The starting design is a 77-residue minibinder, modelled against a carboxypeptidase regulatory-like domain-containing protein from Chitinophagaceae.

Target: MKIDAMKIFISLAMMACLAMGCTKEDAAEESSTCSGSAGFTNIENKITVTQGIYGTISFTEGNCMPGPGPRDCRTCPVSRTVKIYRYTTNNNAIRANNYVANFYERFTTELVAETKSDANGFYQLTLPAGNYTMVVVENGLLYAAFGDGQGGIQPITVATGKAEVNFGITYKAAF

Starting design: SLLDYIEYLDPGFRFFLLNILRNGRISEETQKKAEEEYKKAVEEIKKKDKTEEEIEEDIMEAFRKLYEKYIKPYVLQ

This is the structural model for those sequences.
Amino acid sequence: MKIDAMKIFISLAMMACLAMGCTKEDAAEESSTCSGSAGFTNIENKITVTQGIYGTISFTEGNCMPGPGPRDCRTCPVSRTVKIYRYTTNNNAIRANNYVANFYERFTTELVAETKSDANGFYQLTLPAGNYTMVVVENGLLYAAFGDGQGGIQPITVATGKAEVNFGITYKAAF
Amino acid sequence: SLLDYIEYLDPGFRFFLLNILRNGRISEETQKKAEEEYKKAVEEIKKKDKTEEEIEEDIMEAFRKLYEKYIKPYVLQ
Repeated sequence: MKIDAMKIFISLAMMACLAMGCTKEDAAEESSTCSGSAGFTNIENKITVTQGIYGTISFTEGNCMPGPGPRDCRTCPVSRTVKIYRYTTNNNAIRANNYVANFYERFTTELVAETKSDANGFYQLTLPAGNYTMVVVENGLLYAAFGDGQGGIQPITVATGKAEVNFGITYKAAF
Repeated sequence: SLLDYIEYLDPGFRFFLLNILRNGRISEETQKKAEEEYKKAVEEIKKKDKTEEEIEEDIMEAFRKLYEKYIKPYVLQ
């Protein structure tokens, strides 16, 4: 019974103890939570997919323009529903608002797979090789951040094997 | 890579840009052109007799122009 994820958790325990006391300072310094690559690392022991995709879903907000000095830009991993459709273009997508192109009520293409990222933003999905559109559910709508310049919405190409595909929710960020 | 030349890039924003460059179907030729244009613009800005603050503001504006020209056509808004 016991798992010995403990080797990894020995690291966790050491992190708690050691990093040392400093770890407790980190907890006390919550004003800088999530920034950087928090939550984007150390997913390798969660990956079980052999054909498809895995990665992290994150949410970015604040002023994220490059520049010296502190920024109020912050990126955190999030739990969201992830939906994979056959490659979808504007002709197969119903926008939630005719004046924006990143929130949709629905697509008319086939929904191929669906999962939910965990509290650390991790997700994985089995998918055959092919071309797809990846979105997350945000505020009850399908959310996409970018296209391919040809009317395609949030495209991904899945090859043989597994690949890391991360997804950033950025509508509250200034770039 | 273009991202290697952008100073002061927030990790979350870098993540977003990497995703567009990898999956947004921006051609390698276009990415190299963007990289060369940005490098040249920054080199010219750094030659000017301005304060460091003014140079930093000009570099930020150079990045905004690069983003508008080469990246934003792929961003959904």

The binder's helix 1 lies against target F146, T170 and F175. Its opening loop and helix 3 meet the target loop around P66, and its tail forms backbone hydrogen bonds with target A101 and A145. All structures and binding changes here are computed, not measured. Each step makes replacements in the template, the best binder so far.

## Step 1: V75L

Problem: Is the V75L variant predicted to bind the target more strongly?

Solution: No, it appears to bind far more weakly. The binder's tail valine only grazes target A145 and F146, and leucine leaves the binder without a reliable placement. The shorter, β-branched valine may suit the tail's shape better.

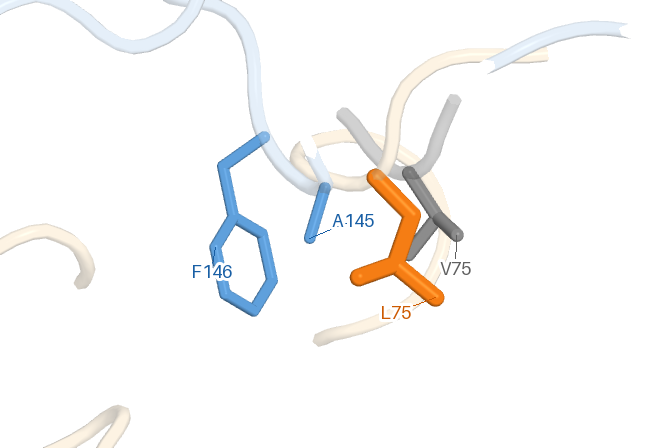
V75L beside target A145 and F146, with the old side chain gray, the new one orange and target residues blue. In every panel, a dashed line is a polar contact in that particular model; the description keeps to bonds found in a majority of the models.

## Step 2: I20Q, N23M, E56Y

Problem: Identify the impact of I20Q, N23M and E56Y on binding strength.

Solution: Predicted strength decreases. The binder docks differently: positions 20 and 23 leave target F146, with M23 meeting target G168 instead, and position 56 loses target P68. Giving up cover on an aromatic ring plausibly contributes.

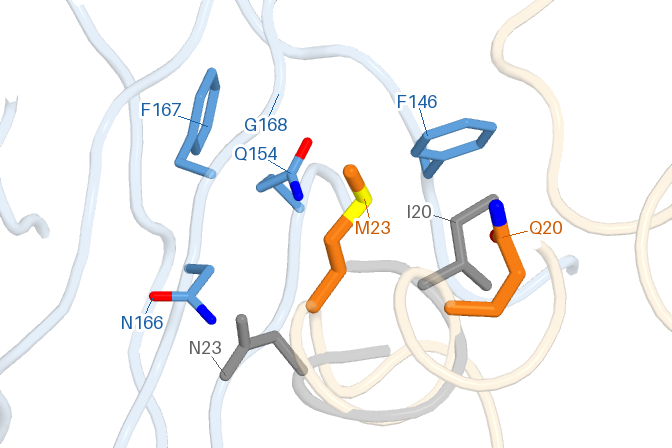
N23M and I20Q near target F146 and G168, with the old binder laid onto the new pose.

## Step 3: N19Y, G24I, F63Y

Problem: Evaluate N19Y, G24I and F63Y: better binder, worse binder, or equivalent?

Solution: Worse binder, by prediction. In an altered pose, binder I24 reaches target F146, but Y19 loses asparagine's contact with that ring and its hydrogen bond to the target N166 backbone. Binder Y63 keeps target P66 but loses M65.

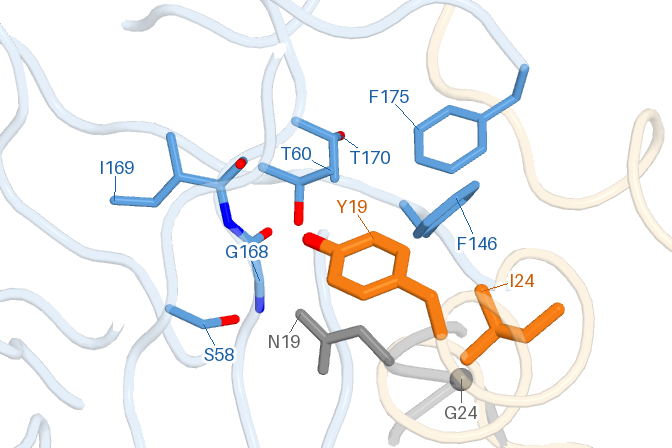
N19Y and G24I near target F146 and G168, with the old binder laid onto the new pose.

## Step 4: G12E, M60H

Problem: What would you expect G12E and M60H to do to binding, if anything?

Solution: Probably weaken it greatly. Binder G12 skims target T75, while M60 rests on target P66, G67 and P68. The variant cannot be placed with confidence, so contacts do not explain the loss.

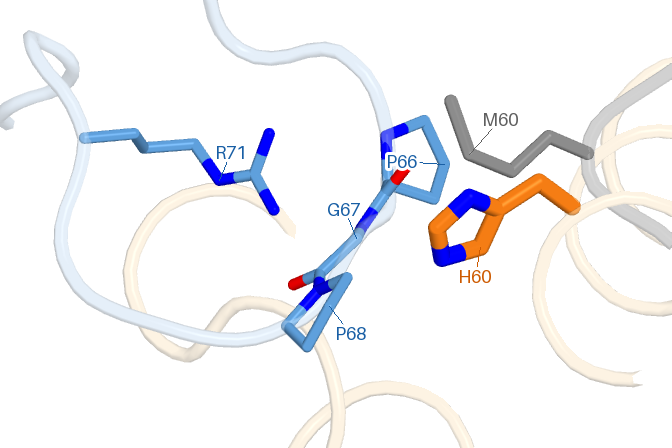
M60H beside target P66, G67 and P68.

## Step 5: I20L, R64I

Problem: Is the variant with I20L and R64I predicted to bind more strongly?

Solution: No, it appears weaker. Binder L20 stays on target F146, but I64 loses arginine's contact with target M65. Binder I6, Y8 and E56 also lose contacts along that target loop, which may outweigh R25's new ones with target P155 and T157.

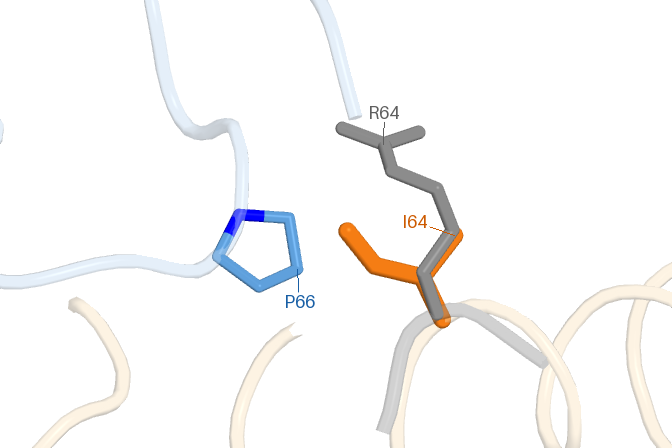
R64I near target P66, with the old binder laid onto the new pose.

## Step 6: R22Y

Problem: Identify the impact of R22Y on binding strength.

Solution: Predicted strength decreases sharply. Binder R22, on helix 1, only brushes target E164, yet tyrosine leaves no dependable docking. So faint a contact explains little, though a flexible, positive side chain may suit this acidic neighbour better.

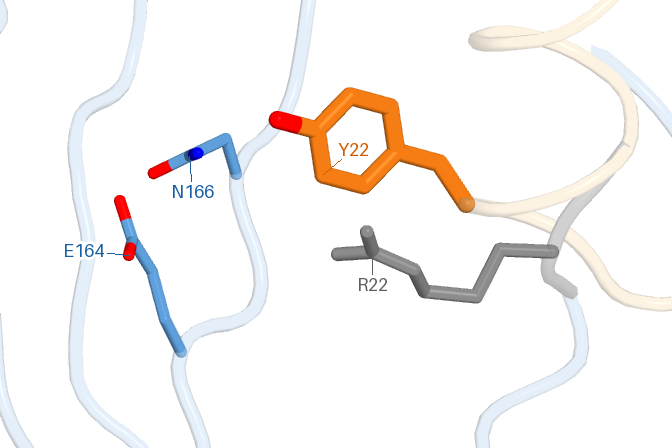
R22Y near target E164 and N166, with the variant laid onto the earlier design's pose.

## Step 7: E7R, Y74N

Problem: Evaluate E7R and Y74N: better, worse, or equivalent?

Solution: Much worse, by prediction, with no settled pose. Binder E7 hardly meets target P66, whereas Y74 lies over target D148 and G149 and bonds backbone to backbone with G147. Losing the ring may unseat that bond, though the charge reversal could also matter.

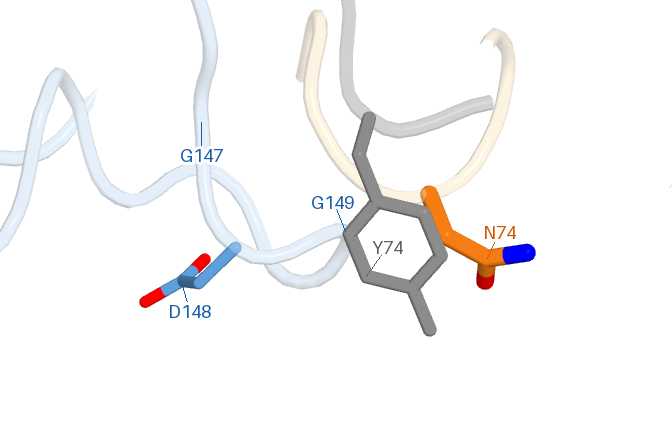
Y74N near target G147, D148 and G149, with the variant laid onto the earlier design's pose.

## Step 8: G12N, N19H, L76G

Problem: What would you expect G12N, N19H and L76G to do to binding?

Solution: Probably weaken it greatly; no trustworthy placement emerges. In the template, binder L76 nestles among target A101, N102, A144, A145 and F146. Glycine would empty that site, a plausible cause, although positions 12 and 19, near target T75 and F146, change too.

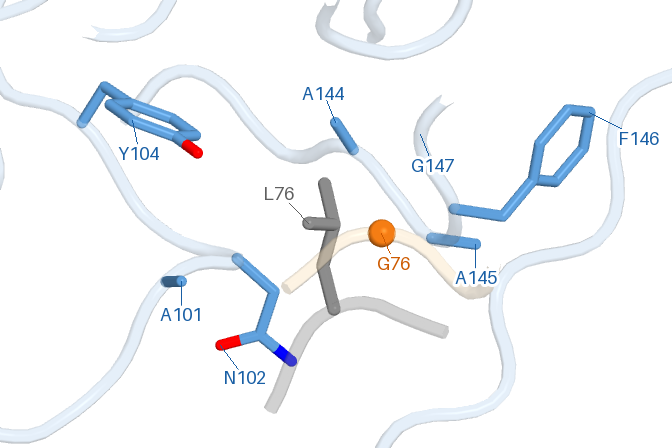
L76G near target A101, N102 and A144 to F146, with the variant laid onto the earlier design's pose.

## Step 9: F15L, I20V, R22K

Problem: Is the variant with F15L, I20V and R22K predicted to bind more strongly?

Solution: Yes, it appears stronger and becomes the template. Binder L15 meets target F40, whereas phenylalanine only grazed target N166. Binder V20 retains target F146, and K22 makes no lasting contact. Binder F13 gains target C64, and R25 gains P155 and T157. Smaller hydrophobic side chains may seat helix 1 better.

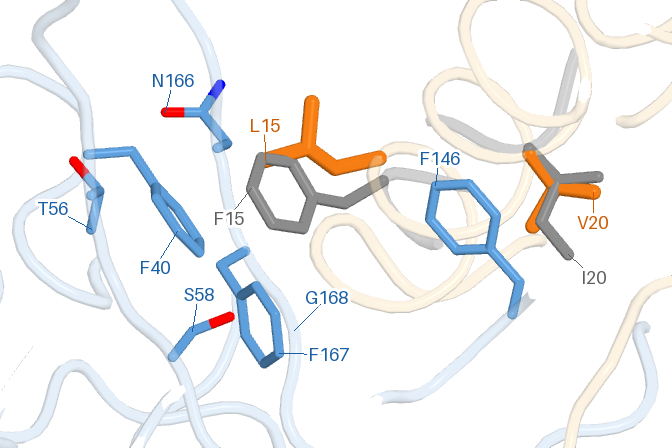
F15L and I20V beside target F40, F146 and N166.

## Step 10: L9R

Problem: Identify the impact of L9R on binding strength.

Solution: Predicted strength falls steeply. Binder L9 rests on target P66. Arginine instead hydrogen-bonds to the target G67 backbone and brings its positive charge close to target R71. Repulsion may explain the shifted pose, in which binder D10 loses target S35, C73 and T75.

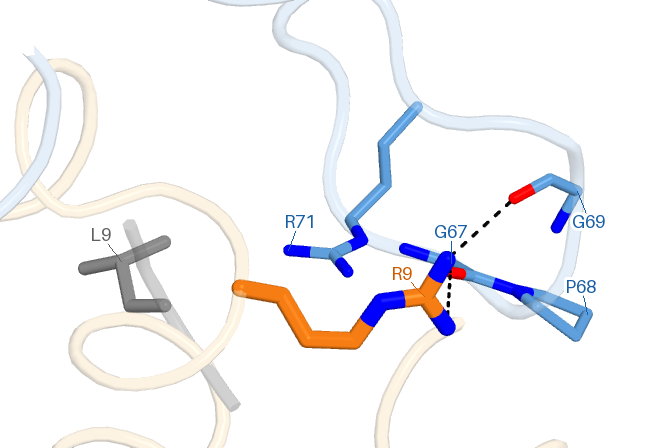
L9R near target G67 and R71, with the old binder laid onto the new pose.

## Step 11: R25G

Problem: Evaluate R25G: better, worse, or equivalent?

Solution: Better binder, by prediction, and the new template. Binder R25 touches target D148 and P155 and hydrogen-bonds to T157, while glycine merely skims D148. The contacts do not explain the gain; perhaps glycine relaxes the binder's loop.

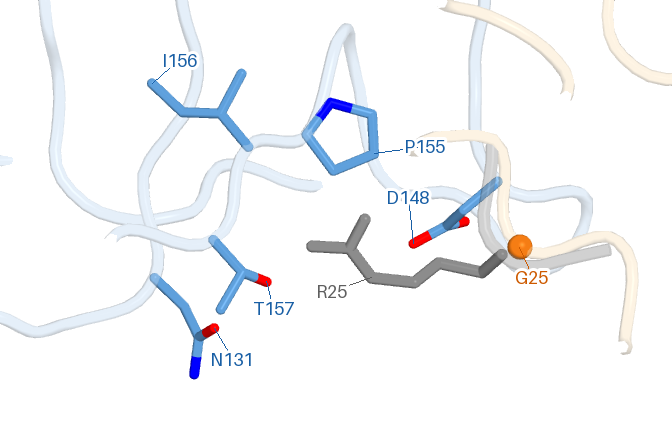
R25G beside target D148, P155 and T157.

## Step 12: R64L, Y74N

Problem: What would you expect R64L and Y74N to do to binding?

Solution: Probably weaken it greatly. The replacements remove side chains that lie against target M65 and against D148 and G149, and the docking becomes uncertain. This echoes step 7, although Y74N again has a partner.

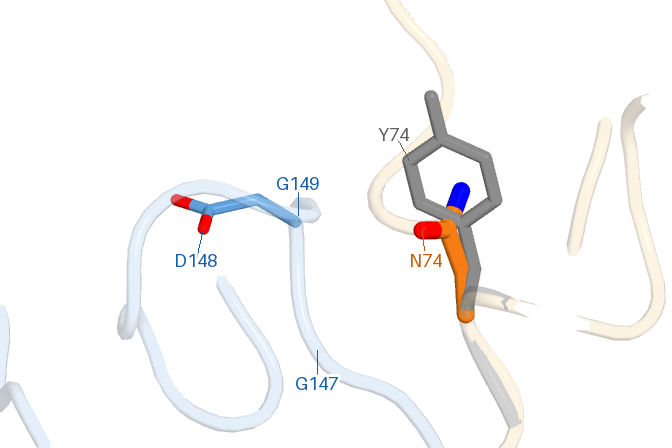
Y74N beside target G147, D148 and G149.

## Step 13: F16H, G24A, M60H

Problem: Is the variant with F16H, G24A and M60H predicted to bind more strongly?

Solution: No, it appears far weaker. Binder H16 keeps target T170 but loses A145 and F175. Binder A24 meets target F146, and H60 hydrogen-bonds to the target P66 backbone. Binder F13, F63 and V75 lose target C64, M65 and F175 respectively, suggesting poorer hydrophobic packing overall.

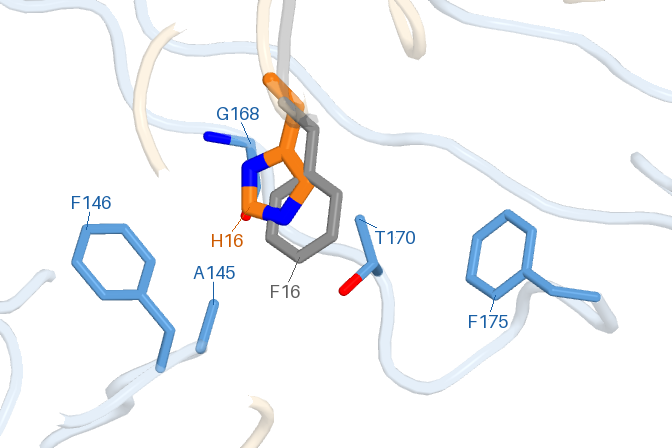
F16H near target A145, T170 and F175.

## Step 14: D10N, G12E, F16H

Problem: Identify the impact of D10N, G12E and F16H on binding strength.

Solution: Predicted strength increases, giving a new template. The pose shifts, and binder E12 takes over D10's contacts with target S35, C73 and T75 while also reaching R74. Binder N10 hydrogen-bonds to the target C64 backbone, and H16 touches target F146 and F175, though N19 loses its bond to target N166. G12E and F16H both appeared in weaker variants, so their value likely depends on context, perhaps on moving the negative charge from position 10 to 12.

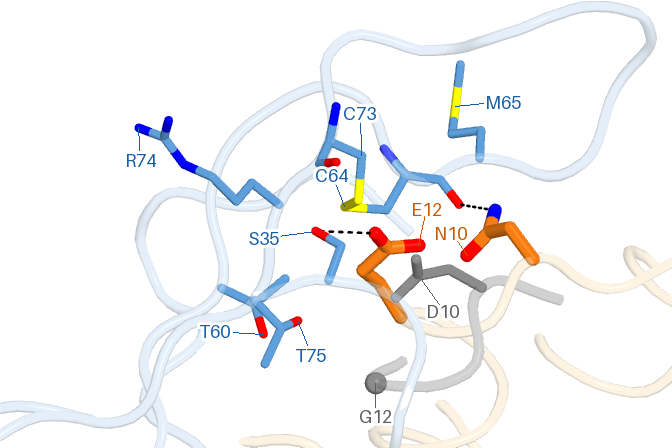
G12E and D10N near target S35, C64, C73 and T75, with the old binder laid onto the new pose.

## Step 15: M60H, F63I

Problem: Evaluate M60H and F63I: better, worse, or equivalent?

Solution: Better binder, by prediction, and both replacements join the template. Binder H60 keeps methionine's contacts with target P66 and G67 and adds a hydrogen bond to the G67 backbone, while I63 stays on P66. M60H featured in weaker variants earlier, so the shifted pose or smaller neighbour may be what lets it fit.

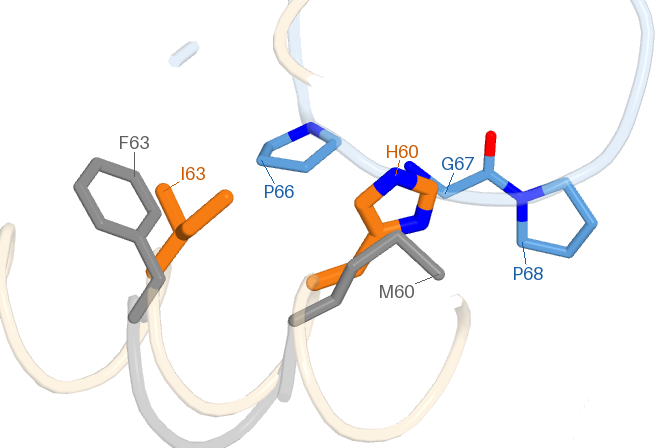
M60H and F63I beside target P66, G67 and P68.

## Step 16: N19L, H60I

Problem: What would you expect N19L and H60I to do to binding?

Solution: Probably weaken it greatly. Binder L19 keeps target F146 and adds N166, but I60, still against target P66 and G67, cannot form histidine's hydrogen bond. Binder I63 loses target P66, and P11 loses target G36. The added hydrophobicity seemingly fails to compensate.

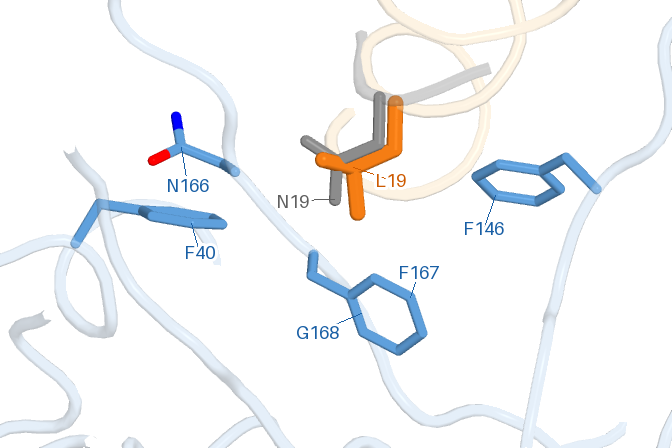
N19L beside target F146 and N166.

## Step 17: H16F, N19Y, H60Y

Problem: Is the variant with H16F, N19Y and H60Y predicted to bind more strongly?

Solution: No, it appears far weaker, with no credible placement. Larger rings may crowd the template's contacts at target F146, F175, P66 and G67, but their effects cannot be separated.

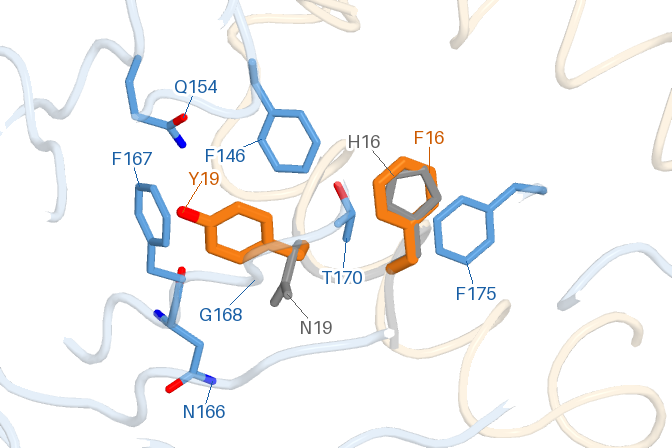
N19Y and H16F near target F146 and F175, with the variant laid onto the earlier design's pose.

## What the target wants

The best design comes from step 15 and carries D10N, G12E, F15L, F16H, I20V, R22K, R25G, M60H and F63I. Its interface is confidently modelled, and it is predicted to bind far more strongly than the start.

Final design: SLLDYIEYLNPEFRLHLLNVLKNGGISEETQKKAEEEYKKAVEEIKKKDKTEEEIEEDIHEAIRKLYEKYIKPYVLQ

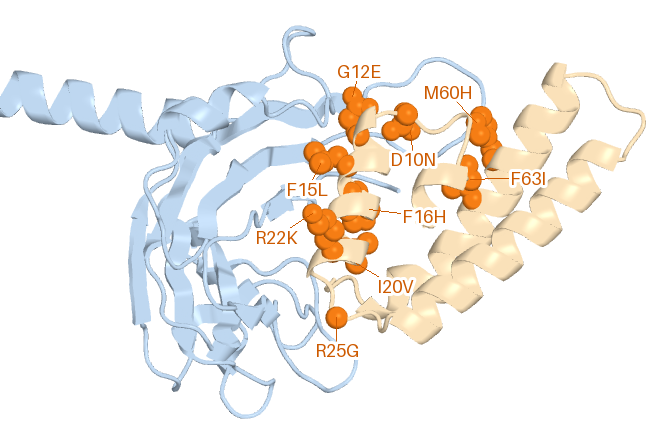
The final complex, target pale blue and binder pale orange, with side chains that differ from the start as orange spheres.

The predictions favor modest side chains on helix 1: binder H16, N19 and V20 around target F146, and L15 against target F40. Binder aromatics F13 and Y67 cover target F175. Near target R71, they favor neutral N10 with acidic E12, which forms a salt bridge to that arginine in the final model. The target's P66 loop suits hydrophobic I63 alongside H60 and R64, which hydrogen-bond to its backbone. At the binder's tail, the models favor keeping aromatic Y74, compact V75 and hydrophobic L76, with backbone bonds to target G147, A145 and A101.

Single replacements support glycine at binder position 25 and argue against arginine at 9, tyrosine at 22 and leucine at 75. Less certainly, since these changes come in combinations, the predictions disfavor enlarging binder N19 or G24, or stripping the large side chains from R64, Y74 or L76.